# Antibody contacts on a T9SS type A sorting domain-containing protein

The surface covered by this antibody Fv consisted of neighboring strands and adjoining loops on a bacterial T9SS type A sorting domain-containing protein. It offered a mixture of hydrophobic side chains, polar side chains and accessible backbone. None of the binders described here was made or assayed, and their structures and binding effects are all predictions.

Target sequence: MKRLESYHLSQNYPNPFNPCTEISYHLPKPSFVTLKVYDVLGREMMTLVNEKKPAGTYKINLNALGLESGIYFYQLKTEDFTEKKKMILLK

Starting Fv: VH: EVQLVESGGGLVQPGGSLRLSCAASGFNFKEYVMHWVRQAPGKGLEWVASIAPYRQKAYYADSVKGRFTISADTSKNTAYLQMNSLRAEDTAVYYCARSPPTPGLDYWGQGTLVTVSS VL: DIQMTQSPSSLSASVGDRVTITCRASQSILHFLAWYQQKPGKAPKLLIYSADELESGVPSRFSGSRSGTDFTLTISSLQPEDFATYYCQQSYGRSITFGQGTKVEIK

Backbone model:
């Protein structure tokens, strides 16, 4: 596997999910990371990461027990990077 | 600091009722799932119920469904377990625990003993 | 419900030994598996979450791994303070299931 030289946010797996899914991301350098989940109206539903992390690849397990079926977005944000992806919860 | 303090345990006769409380502090209560897990004397851990306080969405083990009700009051940062139609096999230490959306049950209370006997 | 079959039910080992405890899930749970340590009279303590992630403050001699539906907790060099009962736990579905527990006794 090649070493990643840039930030990366993966599509969650499985997708659609019920109620569990995995989200991966990569940091090319130490970064203060937020990873948050939003609904289709842009309401913040939960925070998965909110801390400084060293360079590396990370996997987050999400159990969306407290959410209803629907479309959600998760957004990775650092000082130098912002990306969001859609995920589909089917209960 | 995160704290979970259970209360309300005691001795009760079969068929009786009891309400447990779990007072939470040191974290944003509505961001976590709250759980009740019990342990009968000399036995293993058994999950009882969970609630996501913001959505008031609750889930139950089959062994307690229809008899126990988990609830949460976000204004008091407190989870509750209403236990009705108690049976001898419900005798256990009842722990309250939390989980973030990602990792396991990362903080547990001290437990409160419920004894169901004649 | 997803059943977790934990083995062995108990074991005895010497300080410094490598200890391995296993759990098998009755269906796929991805990495939604945690390990707990419980000492007598105390609440359980989270050791490992997401199958292989070490909880903050837990010694590095503890590690977790997954192969399909088989999960392993390893203590690379058993210490006297590791005398306890260990539980695996799944949280993949709408229910939570614990394994039956493994009592680790120091010879």
């Amino acid at each position: 596997m090649k070493r990643l030289e840039s930030y990366h946010l993966s599509q969650n797996y499985p997708n659609p999910f019920n109620p569990c899914t995995e989200i991966s991301y990569h940091l090319p350098k130490p970064s203060f990371v937020t990873l948050k989940v939003y609904d289709v109206l842009g309401r913040e539903m939960m925070t998965l990461v909110n801390e400084k992390k060293p360079a590396g690849t990370y996997k987050i397990n999400l159990n969306a027990l407290g959410l209803e079926s629907g479309i959600y977005f998760y957004q990775l944000k650092t000082e130098d990077f912002t990306e969001k992806k859609k995920m589909i919860l089917l209960k | 600091e995160v704290q979970l303090v259970e209360s309300g345990g005691g001795l009760v006769q079969p068929g009786g009722s009891l309400r447990l409380s779990c007072a939470a502090s040191g974290f944003n209560f509505k961001e976590y799932v709250m759980h009740w897990v019990r342990q009968a004397p000399g036995k293993g851990l058994e999950w009882v119920a969970s609630i996501a306080p913001y959505r008031q969405k609750a889930y139950y083990a089959d062994s307690v469904k229809g008899r126990f009700t988990i609830s949460a009051d976000t204004s008091k940062n407190t989870a509750y377990l209403q236990m009705n139609s108690l049976r001898a096999e419900d005798t256990a230490v009842y722990y309250c625990a939390r989980s973030p959306p990602t990792p396991g049950l990362d903080y547990w209370g001290q437990g409160t003993l419920v004894t169901v006997s004649s | 419900d997803i059943q977790m079959t934990q083995s062995p039910s108990s074991l005895s080992a010497s300080v410094g030994d490598r200890v391995t405890i296993t759990c098998r899930a009755s269906q796929s749970i991805l990495h939604f598996l945690a390990w707990y340590q419980q000492k007598p009279g105390k609440a359980p303590k989270l050791l490992i979450y997401s199958a292989d992630e070490l909880e903050s403050g837990v010694p590095s001699r503890f590690s977790g791994s997954r192969s399909g539906t088989d999960f392993t907790l390893t203590i690379s060099s058993l210490q006297p303070e590791d005398f306890a009962t260990y539980y695996c736990q799944q949280s993949y579905g709408r229910s939570i299931t614990f394994g039956q527990g493994t009592k680790v006794e120091i010879k």

Binder residues carry H: for the heavy chain or L: for the light chain, and target residues have no prefix. Numbering is sequential along each chain and follows no antibody scheme.

In the starting model, CDR-H3 and the light-chain loops gathered around the strand carrying Asn61, Leu62 and Asn63. The light chain also covered Cys20, Thr21 and Glu22, CDR-H3 reached Met46 and Leu48, and CDR-H2 met the loop at Leu65 and Gly66. Each candidate was built from and compared with the reference, the best design up to that point, which was initially the starting Fv.

## CDR-H3 and CDR-L1 on the strands

The first candidate carried H:Pro101Ala/L:His31Phe. The proline had rested against Met46 and Leu48 and shared a backbone-to-backbone hydrogen bond with Asn63. The histidine had hydrogen-bonded to Glu22 through its side chain, and to Glu22 and Asn61 through its backbone. Predicted binding was reduced. The complex could not be modelled reliably, and although losing either the rigid proline or the polar histidine might have mattered, their effects could not be separated.

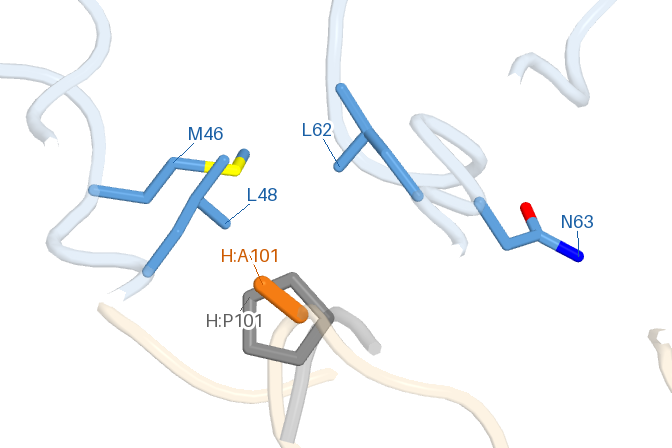
H:Pro101Ala near Met46, Leu48 and Asn63, with the old side chain in gray, the new one in orange and target residues in blue. Only one of the repeated predictions is pictured each time, with dashes for its possible hydrogen bonds; some don't hold up in repeat predictions, and the text doesn't count them.

L:Phe32Leu replaced a ring that lay across Cys20, Thr21, Asn61, Leu62 and Asn63. The calculation disfavored it. No dependable structure emerged, but leucine, though still hydrophobic, probably could not span these strands as a flat ring did.

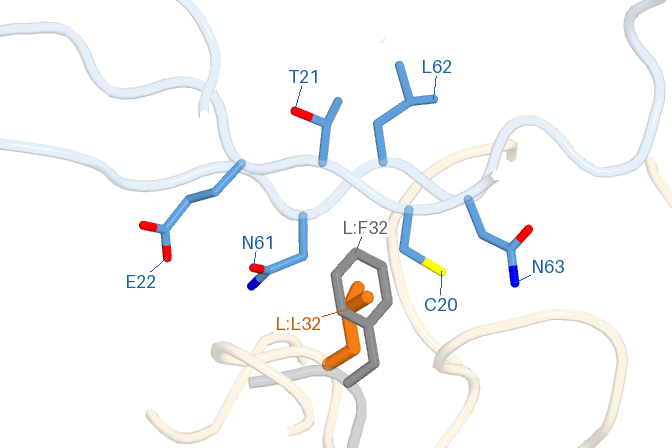
L:Phe32Leu beside the target segments Cys20 to Glu22 and Asn61 to Asn63.

L:Phe32Ile put a β-branched side chain in place of the same ring between Cys20 and Asn63. This candidate was predicted to bind more weakly. Its placement on the target was uncertain, but the result suggested that hydrophobicity alone was insufficient here.

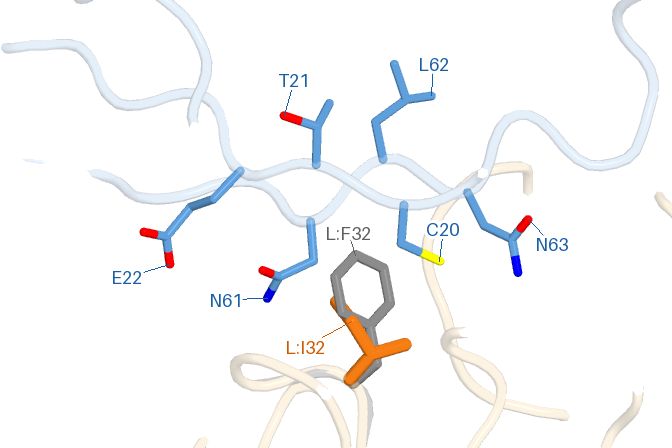
L:Phe32Ile with Cys20, Thr21, Asn61 and Asn63.

H:Pro101Gln/H:Thr102Trp changed the proline against Met46 and Leu48 together with its neighbor, which only grazed Leu48, Ile60 and Asn61. The result was a predicted loss, and the starting Fv remained the reference. The new contacts could not be established. Glutamine may have loosened the loop, or tryptophan may have crowded the strand.

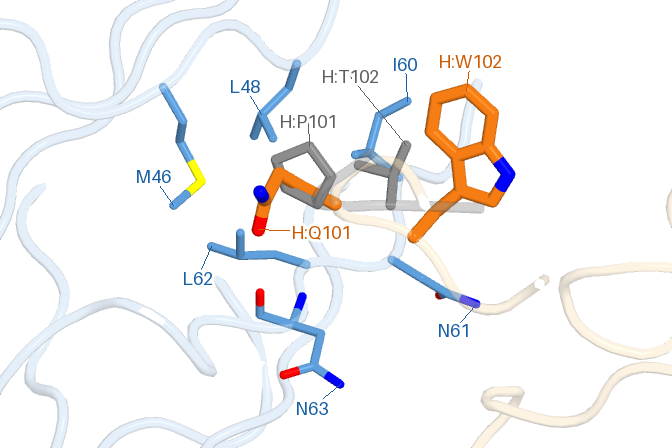
H:Pro101Gln/H:Thr102Trp opposite Met46, Leu48 and Ile60 to Asn63.

## CDR-L3 and CDR-H2 near the Leu65 loop

L:Ile96Trp enlarged a CDR-L3 residue that had no persistent contact with the target. It produced a large predicted gain and became the reference. The tryptophan reached Leu65, and H:Val33 settled against that leucine too. H:Arg55 moved away from the like charge of Arg43 and lay against Leu67 and Glu68, while H:Tyr59 lost a hydrogen bond to Lys91. The indole probably filled empty space and helped bury Leu65, though the accompanying shifts may also have contributed.

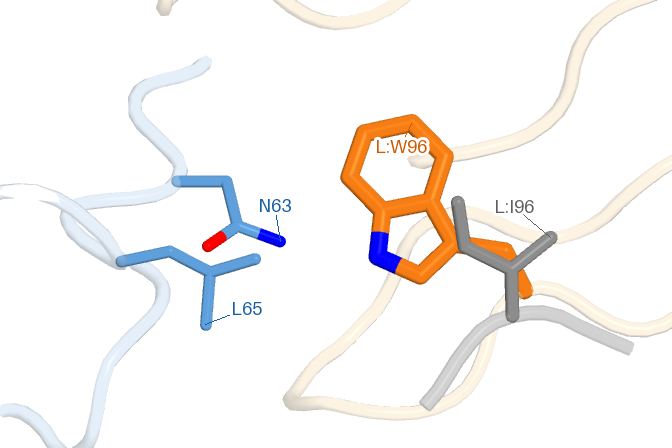
L:Ile96Trp with Asn63 and Leu65.

In CDR-H2, H:Ala52Val altered a residue that only brushed Leu65 and Gly66. Predicted binding was improved, and the valine was carried forward with L:Trp96. It made closer contact with Leu65, and elsewhere the backbone of L:Ser50 gained a hydrogen bond to Lys59. The added methyl groups likely made the hydrophobic enclosure of Leu65 more complete.

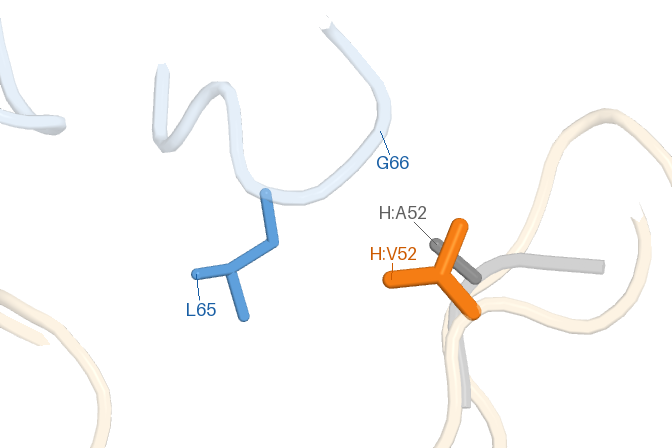
H:Ala52Val next to Leu65 and Gly66.

## The strands around Asn61 and Glu22

L:Phe32Tyr added a hydroxyl to the ring spanning Cys20, Thr21 and Asn61 to Asn63. The calculation strongly disfavored it and gave no trustworthy arrangement of the complex. A closely fitted ring may have left no room for the hydroxyl, or buried it without a hydrogen-bond partner.

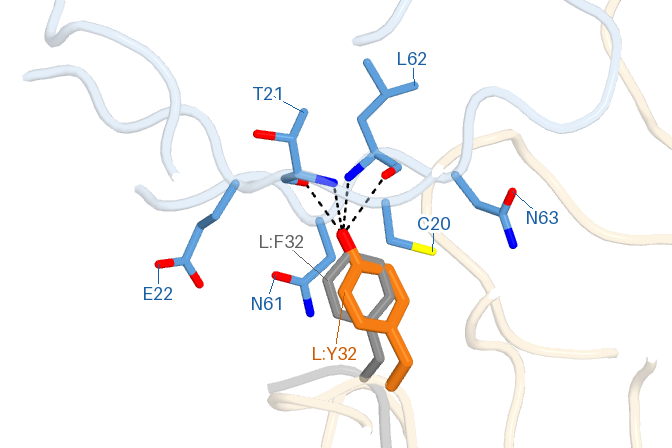
L:Phe32Tyr with Cys20, Thr21 and Asn61 to Asn63.

H:Thr102Leu replaced a CDR-H3 threonine that, in the current reference, lay against Asn61 and hydrogen-bonded to its backbone. A large predicted loss followed. Leucine touched Ile60 instead, and the contacts of H:Val33 with Leu65 and H:Pro103 with Asn63 disappeared. A new hydrophobic contact apparently could not replace the polar link to the strand.

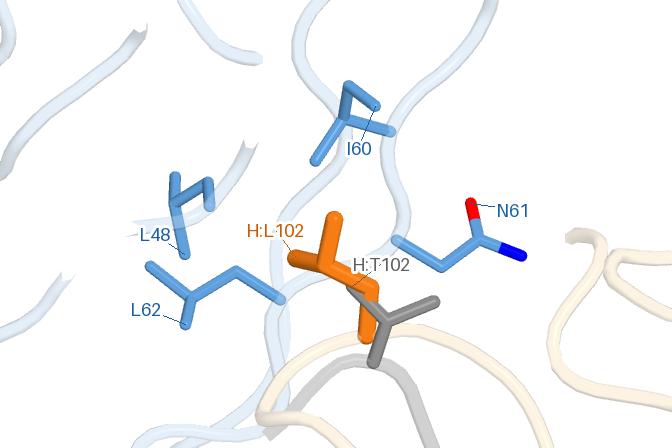
H:Thr102Leu near Leu48, Ile60 and Asn61.

L:His31Asn shortened a residue that leaned on Glu22 and Lys59 and formed hydrogen bonds with Glu22 and Asn61. Predicted binding was reduced. Asparagine kept the side-chain bond to Glu22 and the backbone bond to Asn61, but lost the packing and the backbone bond to Glu22. L:Leu30 also left Glu22, while Lys59 lost its hydrogen bond with L:Ser50 and its salt bridge with L:Asp52. The histidine ring may therefore have helped organize its neighbors.

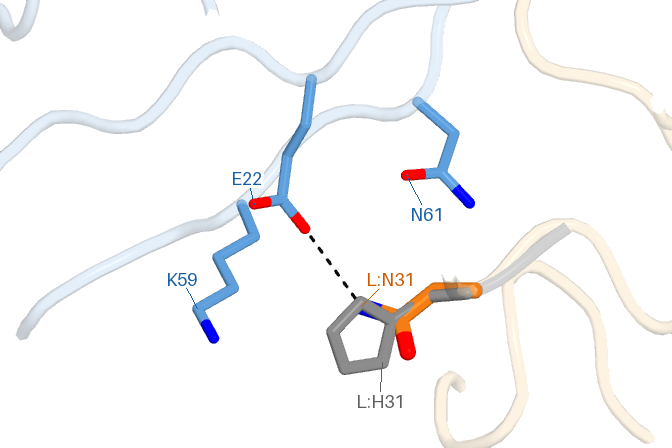
L:His31Asn among Glu22, Lys59 and Asn61.

L:Leu30Trp/L:Tyr92Trp introduced indoles where leucine had touched Glu22 and tyrosine had touched Cys20. This candidate was predicted to bind far more weakly. Excess bulk was a plausible cause, but there was no reliable model to show it, and neither substitution was examined alone.

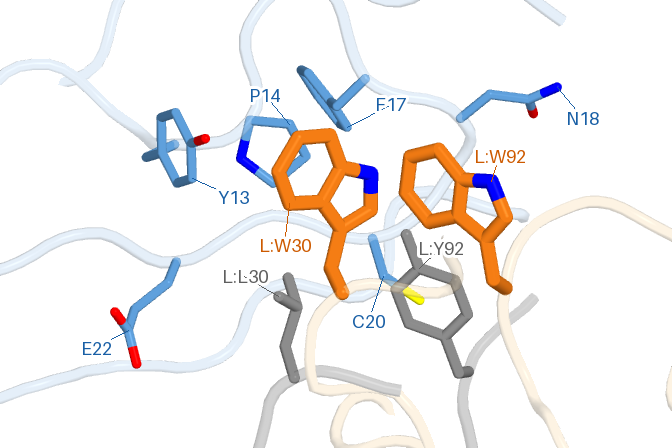
L:Leu30Trp/L:Tyr92Trp with Tyr13, Pro14, Phe17, Asn18, Cys20 and Glu22.

H:Thr102Ala removed the hydroxyl and methyl of the threonine bonded to the Asn61 backbone. Predicted binding was greatly reduced. Alanine made only glancing contact with Ile60 and Asn61, and H:Val33 parted from Leu65. Since a smaller and a larger nonpolar residue both fared badly, the missing hydrogen bond was a likelier explanation than size alone.

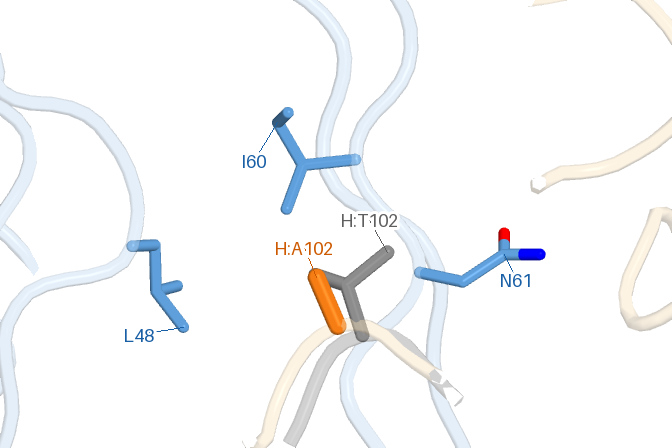
H:Thr102Ala beside Leu48, Ile60 and Asn61.

## CDR-L3 between Asn18 and Leu65

L:Arg94Gln exchanged an arginine that by this stage hydrogen-bonded to Asn18 and rested on Pro19. It was strongly disfavored by the calculation. Glutamine touched Leu65 in place of those residues, and the links from L:Ser50 and L:Asp52 to Lys59 were lost. The shorter side chain probably lacked the reach to hold the Asn18 loop.

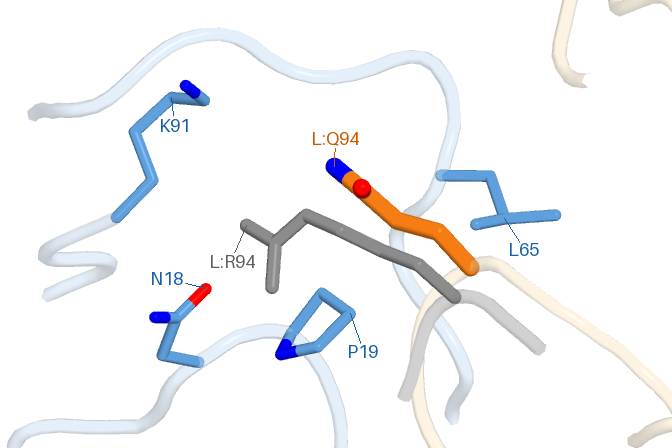
L:Arg94Gln with Asn18, Pro19, Leu65 and Lys91.

L:Ser91Glu/L:Tyr92Phe changed a serine whose backbone bonded to Asn63 and the tyrosine against Cys20. The pair gave a large predicted loss. Those contacts survived, but H:Thr102 gave up its bond to the Asn61 backbone and touched Leu48, while H:Val33 lost Leu65. Accommodating a charged glutamate may have disturbed the heavy-chain contacts, although loss of the tyrosine hydroxyl could not be excluded as a cause.

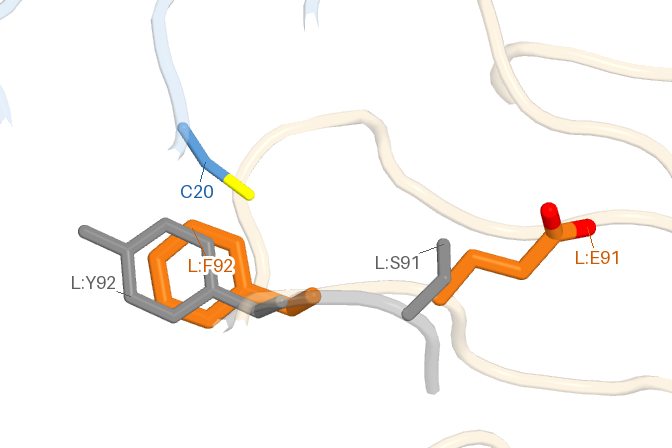
L:Ser91Glu/L:Tyr92Phe near Cys20.

L:Ser91Asn/L:Arg94Tyr changed the same serine at Asn63 along with the arginine at Asn18 and Pro19. The candidate was predicted to bind more tightly, and both substitutions entered the reference. L:Asn91 preserved the backbone bond to Asn63. L:Tyr94 kept the Asn18 hydrogen bond and the Pro19 contact while also covering Leu65 and Lys91, and H:Tyr59 regained a bond to the Leu65 backbone seen in the starting model. Tyrosine seemed to combine polar reach with a broader surface, but neither substitution could be credited individually.

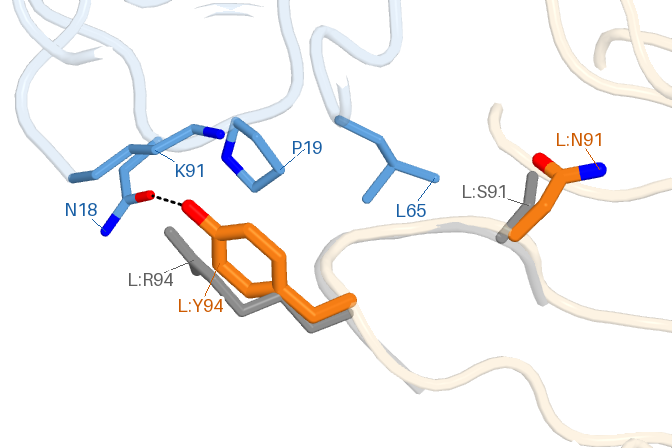
L:Ser91Asn/L:Arg94Tyr with Asn18, Pro19, Leu65 and Lys91.

## The heavy-chain loops

H:Thr102Met placed a long, flexible side chain where threonine touched Asn61 and bonded to its backbone. Predicted binding was sharply reduced. Like leucine, methionine lay against Ile60, but this time no contacts were lost elsewhere. That strengthened the inference that the threonine's own hold on Asn61 mattered.

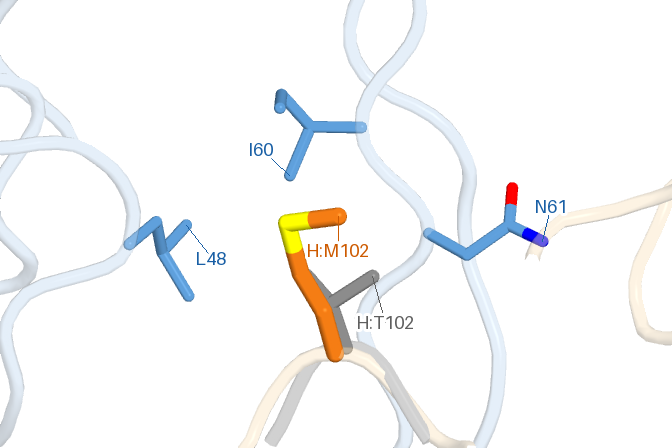
H:Thr102Met opposite Leu48, Ile60 and Asn61.

H:Tyr54Arg put a positive charge at a CDR-H2 position with no lasting target contact. Predicted binding was essentially unchanged, and the reference kept its tyrosine. Arginine found no stable partner either, presumably because the position lay outside the contact surface.

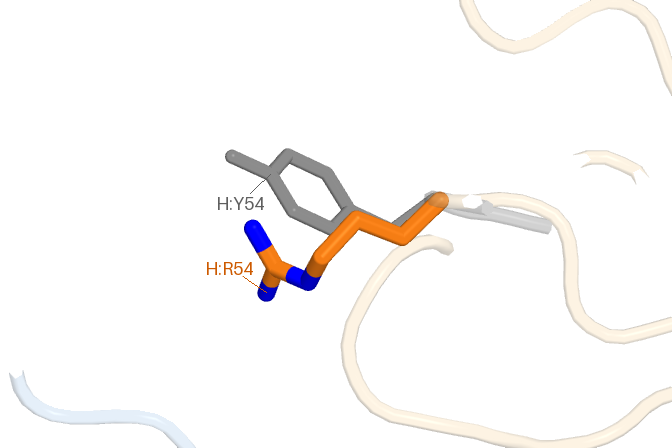
H:Tyr54Arg, with no target residue near enough to be drawn.

## CDR-L1 on the strands and CDR-H2 at Gly66

L:Phe32Met offered a flexible thioether in place of the ring over Cys20, Thr21 and Asn61 to Asn63. The predicted loss was large. Methionine retained Cys20, Asn61 and Asn63 but missed Thr21 and Leu62. L:Leu30 picked up Cys20, and L:His31 lost its backbone bond to Asn61. The ring's breadth and rigidity had probably both covered the strands and positioned the adjacent backbone.

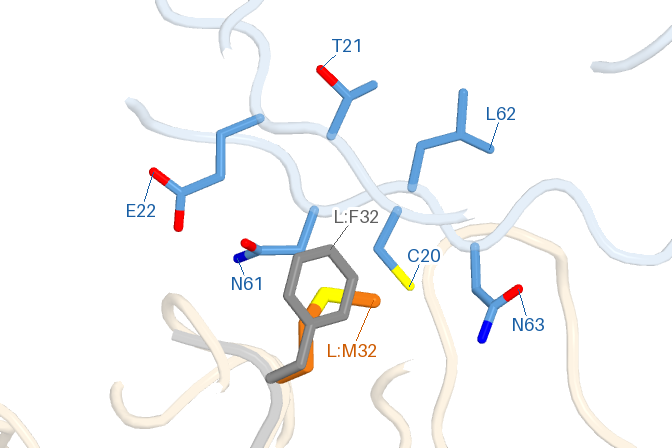
L:Phe32Met beside Cys20 to Glu22 and Asn61 to Asn63.

H:Arg55Glu/L:Phe32Leu reversed the charge of an arginine then bonded to the Gly66 backbone and replaced the same strand-spanning ring. The calculation strongly disfavored the pair. Glutamate, unable to donate that hydrogen bond, scarcely reached Gly66, and leucine held only Cys20 and Asn61. Packing was also lost between H:Val33 and Leu65, H:Thr102 and Asn61, and L:Leu30 and Glu22. Leucine alone had been disfavored in the starting Fv, so the glutamate's share of this loss remained unclear.

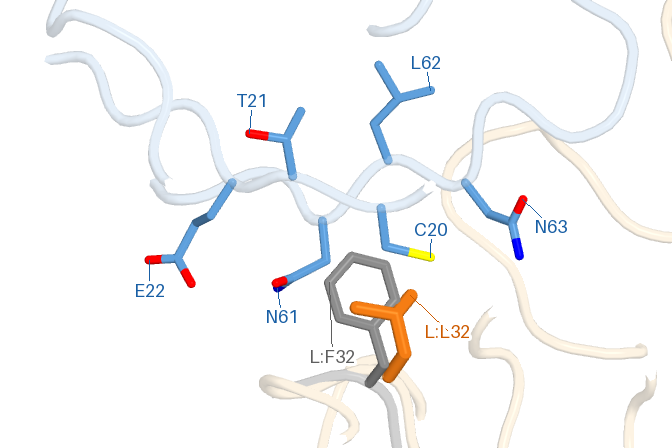
L:Phe32Leu with Cys20, Thr21 and Asn61 to Asn63.

## The interface as a whole

The best design carried H:Ala52Val/L:Ser91Asn/L:Arg94Tyr/L:Ile96Trp. It was predicted to bind far more tightly than the starting Fv, and its interface was modelled with confidence.

Final Fv: VH: EVQLVESGGGLVQPGGSLRLSCAASGFNFKEYVMHWVRQAPGKGLEWVASIVPYRQKAYYADSVKGRFTISADTSKNTAYLQMNSLRAEDTAVYYCARSPPTPGLDYWGQGTLVTVSS VL: DIQMTQSPSSLSASVGDRVTITCRASQSILHFLAWYQQKPGKAPKLLIYSADELESGVPSRFSGSRSGTDFTLTISSLQPEDFATYYCQQNYGYSWTFGQGTKVEIK

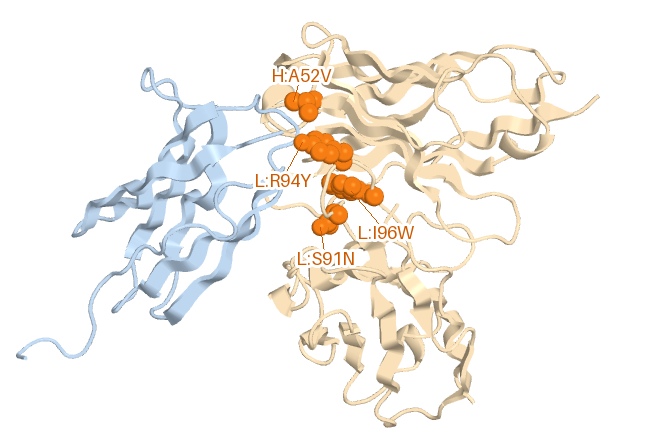
The whole final complex, with the target in pale blue, the binder in pale orange and side chains that differ from the start as orange spheres.

The predictions favored enclosing Leu65 with hydrophobic side chains from both chains, and every predicted gain added contact there. A large aromatic residue, L:Trp96, gave the biggest step, and the small, branched H:Val52 added to it, with H:Val33 and H:Tyr59 completing the surround. L:Tyr94, favored in combination with L:Asn91, joined this patch to Asn18 and Pro19. That position appeared to need a side chain long enough to hydrogen-bond to Asn18.

On the strands, the predictions favored keeping the original chemistry. This meant the flat, unsubstituted ring of L:Phe32, the polar ring of L:His31 at Glu22 and Lys59, and the small hydroxyl-bearing H:Thr102 at the Asn61 backbone. H:Pro101 against Met46 and Leu48 also looked worth preserving, although it was changed only in pairs.

The calculations argued against aliphatic residues, methionine or tyrosine in place of L:Phe32, nonpolar replacements for H:Thr102, and shorter amides in place of L:His31 or the original L:Arg94. Paired tryptophans near Cys20 and Glu22, and glutamate at light-chain position 91 or heavy-chain position 55, appeared only in disfavored combinations and so warranted caution. Overall, the modelled target accepted added bulk where space remained around Leu65, and preferred the existing shapes and hydrogen bonds along its strands.